The target was an ArsR family transcriptional regulator.

Target sequence: MPLEFSSSDETPGLERVVGVLDDAACREIIAVLEAPKTVSDIADAADLPLSTTYRKLDRLTEAGLVEETVGVRQGRHTKSRYVATFDRIGICLDEERTFRIDVDQSQAQSLGGWANAIRKL

Starting nanobody (VHH), numbered sequentially along the chain: EVQLLESGGGLVQPGGSLRLSCAASGFTFRYSPMSWVRQAPGKGPEWVSGFNGQGGSTLYADSVKGRFTISRDNSKNTLYLQMNSLRAEDTAVYYCAKIIFVRNSDGEIAYRGQGTLVTVSS

The two are predicted to dock like this:
């Protein structure tokens, strides 16, 4: 049972996603995330104040459209970077006539994408 | 940072059931693509099942469709795998995995736990 849908209502996810897509700063942040970037690189690329960028990234993360990663590269920690985690957002009316939203990546929709990813485990 | 801890494995007879758990921390759990991966003795890793993101569908390998059910509890940051009608060929170490599919990159970022052993034997 997917507890993200514990009430069987898609509305909370729908409202968060639609809300961030309606925000021009959030859209600009998405547009500049063609590759992983730090918060300061995002702020520079999107021409936003750093504090605004943090707030918008928080909203985008809560909507499931970006993710913060922290990695070790060549034996040392790197600054946190953000990645866009989707290439498709689908909105449809299901058979109960409730709006349903899907936030998807094409690589994660095929067995090939998952098989490639697990080789790096 | 990212931490994944699997539990619930054990010895079970063919036809039996087990429920695996994966406690997760260090990331925003509720929207992260996650999966179960298994590795049988002498074989490479095999993807078992996954969630594809917010509002996304579940996917299953053909070998487990109809027998295994993936689920999660976002209030507990826990991923589950309900395994029914277990067979000897399901014997493996089962891993919980977090996958980040990065566009315009040489590869996907992947994390896994230490695994939990499932043995299906009469």
């Amino acid at each position: 049972m997917p507890l993200e849908f514990s009430s069987s209502d898609e509305t909370p996810g729908l409202e968060r996603v639609v809300g961030v897509l309606d925000d021009a700063a959030c859209r600009e942040i998405i547009a500049v995330l063609e590759a992983p970037k730090t918060v300061s690189d995002i702020a520079d690329a999107a021409d936003l104040p750093l504090s605004t960028t943090y707030r918008k990234l928080d909203r985008l993360t809560e909507a499931g459209l970006v993710e913060e990663t922290v990695g070790v590269r060549q034996g040392r920690h790197t600054k946190s970077r953000y990645v866009a985690t989707f290439d498709r957002i689908g909105i449809c009316l299901d058979e109960e006539r409730t709006f349903r939203i899907d936030v998807d990546q094409s690589q994660a929709q095929s067995l090939g994408g998952w098989a490639n990813a697990i080789r790096k485990l | 940072e990212v931490q994944l801890l699997e539990s619930g494995g054990g010895l079970v007879q063919p036809g039996g059931s087990l429920r695996l758990s994966c406690a997760a921390s260090g990331f925003t759990f509720r929207y992260s693509p996650m999966s179960w991966v298994r590795q049988a003795p002498g074989k490479g890793p095999e993807w078992v099942s996954g969630f594809n993101g917010q509002g996304g569908s579940t996917l299953y390998a053909d070998s487990v469709k109809g027998r295994f059910t993936i689920s999660r509890d976002n209030s507990k940051n826990t991923l589950y795998l309900q395994m029914n009608s277990l067979r000897a060929e399901d014997t493996a170490v089962y891993y919980c995995a977090k996958i980040i599919f990065v566009r315009n990159s040489d590869g996907e970022i992947a994390y896994r736990g230490q695994g939990t052993l499932v043995t299906v034997s009469s």

All structures and binding outcomes described here came from computation, and none was measured.

## Candidate 1: Phe101 to Gln

Swapping Phe101 to Gln in the binder's CDR3 loop was disfavored by the calculation relative to the starting design, which remained the running best. The swap replaced an aromatic ring with a flexible, polar amide. Neither design could be placed reliably on the target, so no particular contact explained the difference.

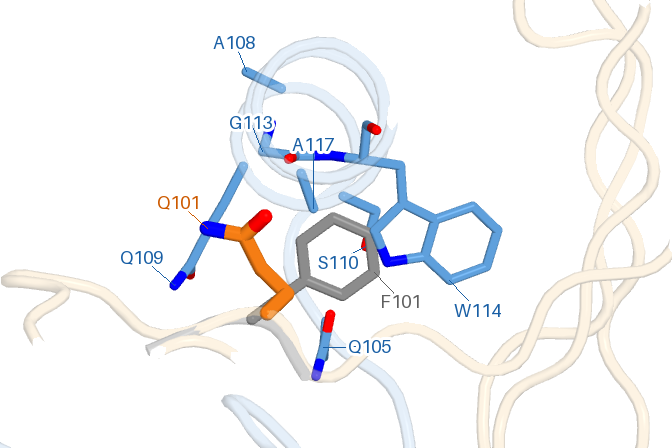
Phe101 to Gln, with the old side chain in gray, the new one in orange, and target residues including Ala108, Trp114 and Ala117 in blue. The close-ups each come from a single predicted structure, whose polar contacts are dashed; some don't hold up in repeat predictions, and the text doesn't count them.

## Candidate 2: Phe101 to Ile

The candidate with Phe101 to Ile was also predicted to bind worse. Its position on the target was again uncertain. Isoleucine is nonpolar but branches close to the backbone and has no flat ring, which suggested that hydrophobicity alone could not stand in for phenylalanine.

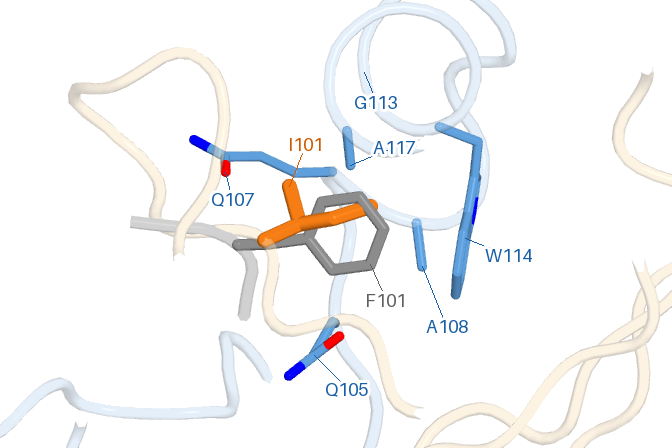
Phe101 to Ile, shown with target Gln107, Ala108, Trp114 and Ala117.

## Candidate 3: Gln54 to Gly

Gln54 to Gly, in CDR2, left predicted affinity about the same and was not kept. The glycine grazed target Asp102, Val103 and Asp104, but the starting design offered no dependable contacts for comparison. Removing this side chain carried no evident cost in that background.

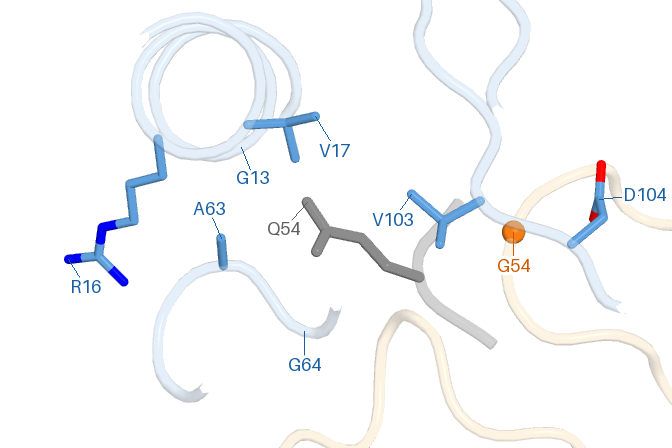
Gln54 to Gly, shown with target Arg16, Gly64, Val103 and Asp104.

## Candidate 4: Thr28 to Ser

The CDR1 swap Thr28 to Ser was computed to be unfavorable. Serine preserved the hydroxyl group and gave up only a methyl. With no trustworthy arrangement of either complex, the cost of this conservative change went unexplained.

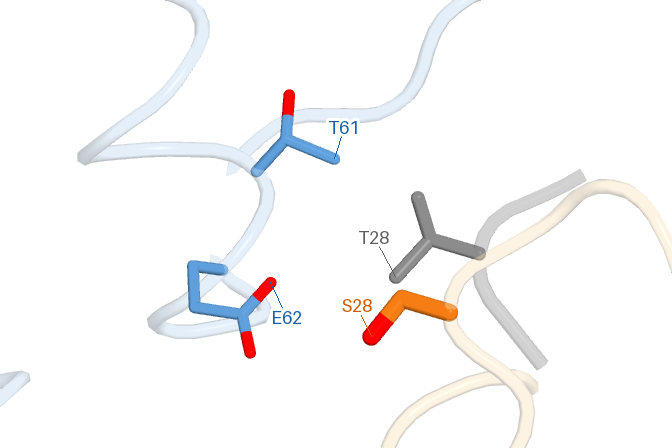
Thr28 to Ser, shown with target Thr61 and Glu62.

## Candidate 5: Asn104 to Tyr

Changing Asn104 to Tyr in CDR3 made the nanobody about as likely to bind as before, by the model. A large aromatic side chain in place of a small amide left the binding geometry unresolved, and the starting design remained the running best.

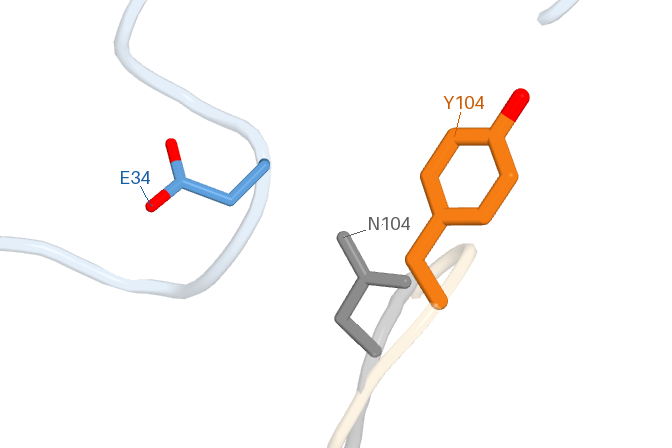
Asn104 to Tyr, shown with target Glu34.

## Candidate 6: Ile109 to Phe

Ile109 to Phe, in CDR3, was favored by the calculation and gave a new running best. The binder now had a defined position, in which Phe109 only brushed target Pro36, Arg81 and Val83. Such light contact hardly explained the gain, although the ring may have helped settle the loop into a suitable shape.

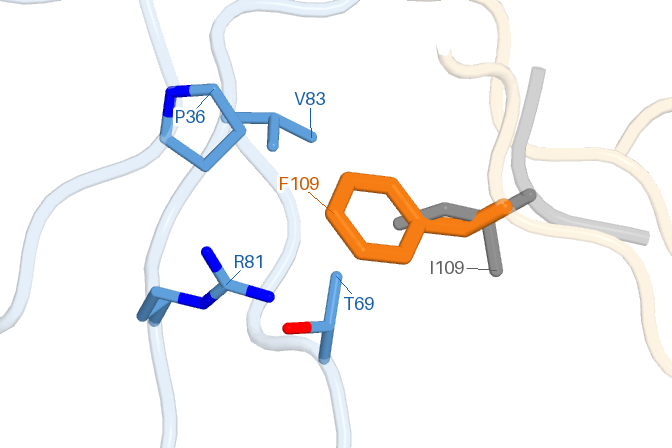
Ile109 to Phe, shown with target Pro36, Thr69, Arg81 and Val83.

## Candidate 7: Tyr31 to Gly

Predicted affinity was lower after the CDR1 swap Tyr31 to Gly. In the running best, the tyrosine lay against target Glu62, Ala63 and Gly64, where a helix ended, and hydrogen-bonded to the Glu62 backbone. The glycine variant had no reliable placement, plausibly because it lost this anchor while making the loop more flexible.

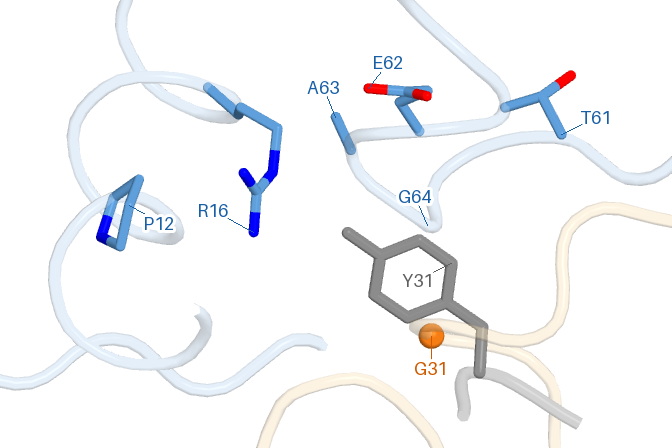
Tyr31 to Gly, shown with target Arg16, Glu62, Ala63 and Gly64.

## Candidate 8: Phe101 to Leu

With Phe101 to Leu, the nanobody was predicted to bind worse. The phenylalanine had nestled against target Gln107, Ala108, Trp114 and Ala117, all helical residues, whereas leucine left the complex ill defined. As with isoleucine, an aliphatic side chain seemed a poor substitute for the broad face of the ring.

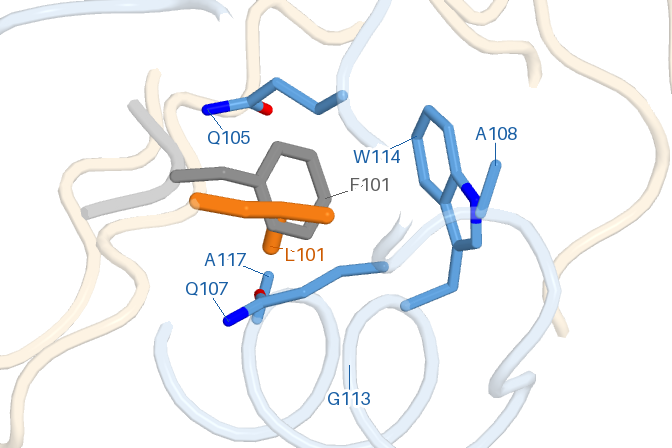
Phe101 to Leu, shown with target Gln107, Ala108, Trp114 and Ala117.

## Candidate 9: Glu108 to Leu

Glu108 to Leu, in CDR3, was computed to be roughly neutral and was not carried forward. A hydrogen bond to target Asn116 gave way to packing against target Ala117 and Lys120, while binder Asn52 gained contact with target Gln109. The new packing may simply have balanced the lost polar interaction.

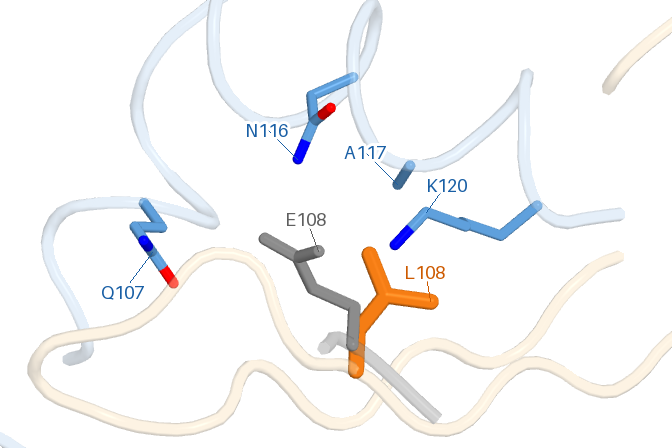
Glu108 to Leu, shown with target Gln107, Asn116, Ala117 and Lys120.

## Candidate 10: Phe101 to His

The calculation strongly disfavored Phe101 to His. Phenylalanine's packing against target Gln107, Ala108, Trp114 and Ala117 was replaced by no convincing arrangement. Histidine is flat and aromatic, but its smaller ring carries nitrogens that are costly to take out of water, a likely mismatch for this largely nonpolar patch.

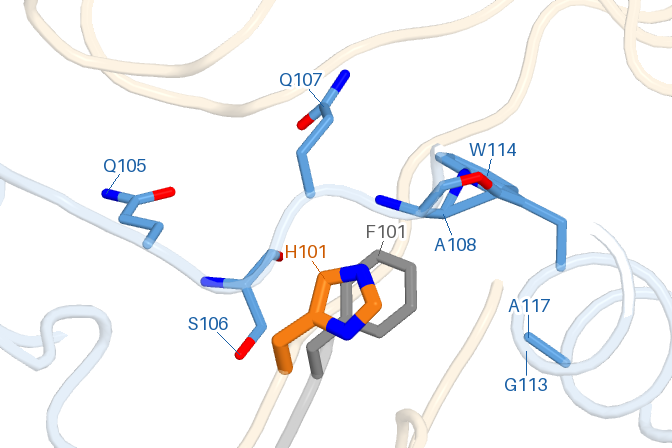
Phe101 to His, shown with target Gln107, Ala108, Trp114 and Ala117.

## Candidate 11: Gly56 to Arg

Predicted affinity was essentially unchanged by Gly56 to Arg in CDR2, and the running best stood. Glycine had made no persistent contact. Arginine packed against target Asp102 and formed a salt bridge with it, but also approached the positively charged target Arg100, so attraction and repulsion may have cancelled.

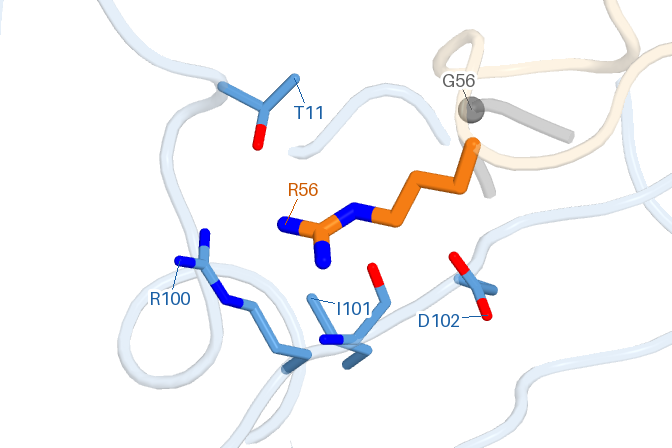
Gly56 to Arg, with the old binder laid onto the new pose and target Arg100, Ile101 and Asp102 drawn.

## Candidate 12: Gly55 to Asn

The neighboring swap, Gly55 to Asn, made the nanobody more likely to bind, by the model, and joined Phe109 in the running best. Where glycine had lacked a stable partner, asparagine lightly touched target Asp104 and Gln109. Elsewhere, binder Asn52 gained packing against target Ala108, and binder Ala97 against target Leu121. The benefit may therefore have come from a subtle reseating of the binder.

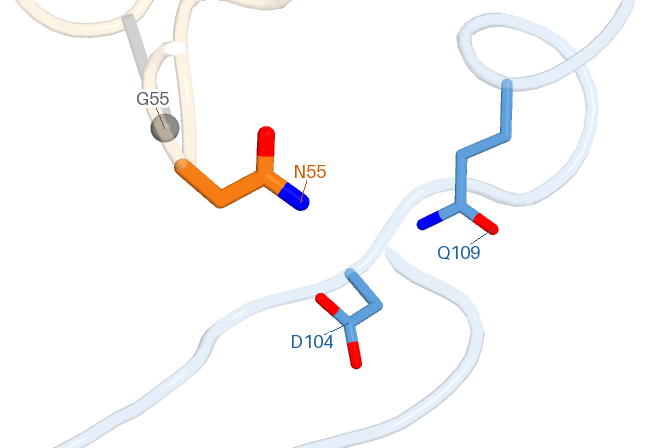
Gly55 to Asn, shown with target Asp104 and Gln109.

## Candidate 13: Arg103 to Phe

Arg103 to Phe, in CDR3, was neither favored nor disfavored by the calculation, so arginine stayed. It had made glancing contacts with target Glu34, Phe86, Asp87 and Gln107. The new ring rested against target Asp87, and binder Phe101 gained a backbone hydrogen bond to target Gln105. A nonpolar ring offers little to a carboxylate, which may explain why closer packing brought no advantage.

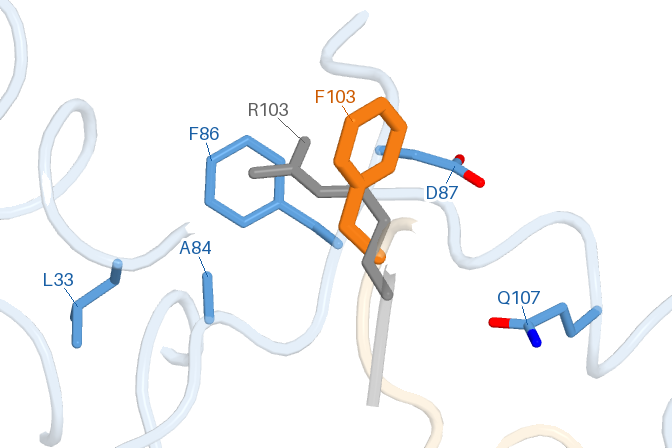
Arg103 to Phe, shown with target Ala84, Phe86, Asp87 and Gln107.

## Candidate 14: Glu108 to Ala

The candidate carrying Glu108 to Ala was predicted to bind far better and became the running best. Alanine kept the glutamate's packing against target Ala117 but gave up its hydrogen bond, which in this background went to target Gln107. The backbone of binder Val102 now bonded to that glutamine, and binder Arg103 gained packing and a backbone-to-backbone hydrogen bond with target Ala84. Binder Phe101 and Val102 lost packing against target Gln105 and Pro36, respectively.

Leucine had also removed the charge, in an earlier background, without benefit. Small size was therefore the likelier advantage, perhaps letting the CDR3 backbone settle closer to the target.

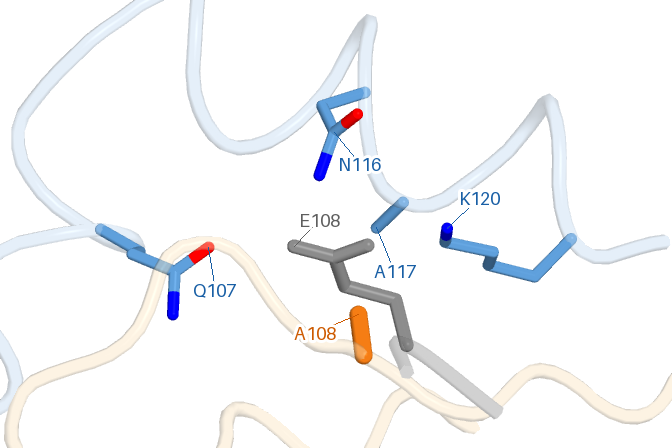
Glu108 to Ala, shown with target Gln107, Asn116, Ala117 and Lys120.

## Candidate 15: Asp106 to Gly

Predicted affinity was higher with the CDR3 swap Asp106 to Gly, which was carried forward. A backbone hydrogen bond to target Asn116 gave way to faint contact with target Gln107, and binder Ser105 lost its backbone bond to that glutamine. These losses did not explain the improvement. Glycine may have eased a strained turn, or shedding the charge may have helped.

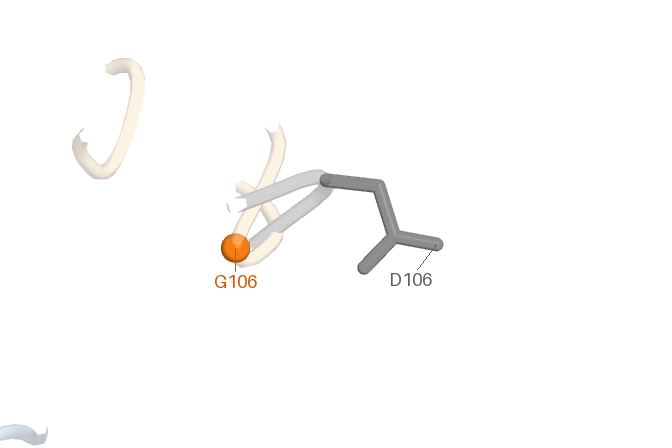
Asp106 to Gly, with the old binder laid onto the new pose and no target residue close enough to be drawn.

## Candidate 16: Phe109 to Ile

Returning Phe109 to Ile was computed to be highly unfavorable. Both side chains packed against target Thr69, so the visible differences lay elsewhere. Binder Arg103 lost its backbone bond to target Ala84 and its packing against Ala84 and Phe86. New packing of binder Ile100, Phe101 and Val102 against target Val83, Gln105 and Pro36, respectively, did not compensate. Phe109 thus appeared to act by positioning the rest of the loop.

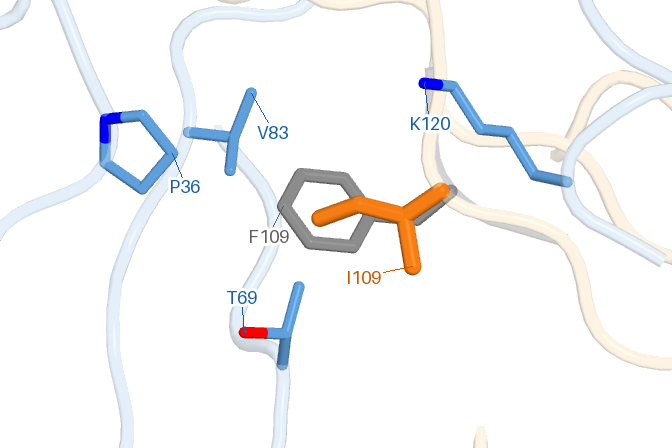
Phe109 to Ile, shown with target Pro36, Thr69, Val83 and Lys120.

## Candidate 17: Phe101 to Tyr

Phe101 to Tyr made the nanobody much less likely to bind, by the model. Phenylalanine had fitted among target Gln107, Ala108, Gly113, Trp114 and Ala117, yet with one added hydroxyl the binder could no longer be placed with confidence. The site probably lacked either room or a hydrogen-bonding partner for that group.

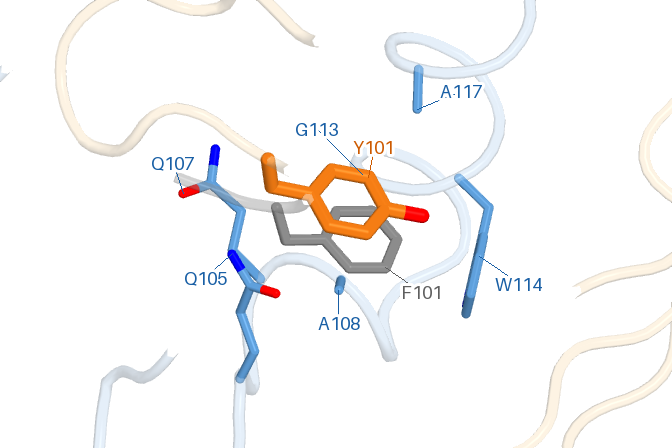
Phe101 to Tyr, shown with target Gln107, Ala108, Gly113, Trp114 and Ala117.

## Candidate 18: Ser105 to Arg

Ser105 to Arg, in CDR3, was heavily disfavored by the calculation. Serine had skimmed target Asp87, Ser106 and Gln107, whereas arginine found no lasting partner, even in the aspartate. Losing such weak contacts did not account for so large an effect, though the bulky, charged side chain may have disturbed the loop.

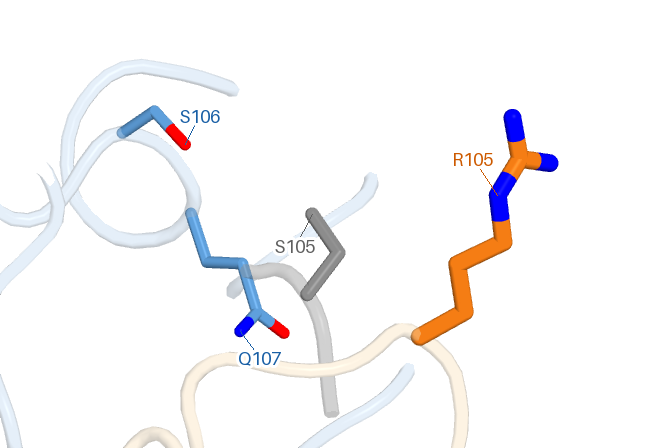
Ser105 to Arg, shown with target Ser106 and Gln107.

## The best design

Candidate 15 ranked highest, combining Gly55 to Asn, Asp106 to Gly, Glu108 to Ala and Ile109 to Phe. It was predicted to bind far better than the starting design, and its interface was modelled with confidence.

Final sequence: EVQLLESGGGLVQPGGSLRLSCAASGFTFRYSPMSWVRQAPGKGPEWVSGFNGQNGSTLYADSVKGRFTISRDNSKNTLYLQMNSLRAEDTAVYYCAKIIFVRNSGGAFAYRGQGTLVTVSS

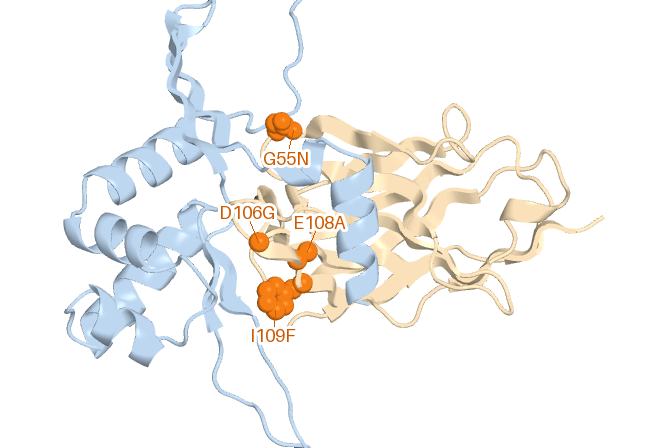
The whole final complex, with the target in pale blue, the binder in pale orange and the side chains that differ from the start as orange spheres.

## What the predictions favored

The predictions favored a binder that covered the target's helical surface around Trp114, Ala117 and Ile118 with nonpolar side chains. Binder Phe101 sat on this surface, accompanied by Pro33, Ile99 and the framework residues Val37 and Trp47. Position 101 called for a plain phenyl ring: Gln, Ile and Leu were disfavored, and His and Tyr strongly so.

Polar contacts complemented this packing. In the final model, binder Tyr31, which was preferred to glycine, lay against target Ala63 and Gly64 and hydrogen-bonded to target Arg16. Binder Lys98, never varied, formed a salt bridge with target Glu67. The CDR3 backbone bonded to target Ala84, Asp87 and Gln107.

Other favored residues seemed to work through loop shape and seating: Phe at binder position 109, Asn at 55, and the small residues Ser, Gly and Ala at 105, 106 and 108. The calculations argued strongly against Arg at 105 and Ile at 109. They gave no reward for a salt bridge beside a like charge at 56, or for large hydrophobic side chains at 103 and 108.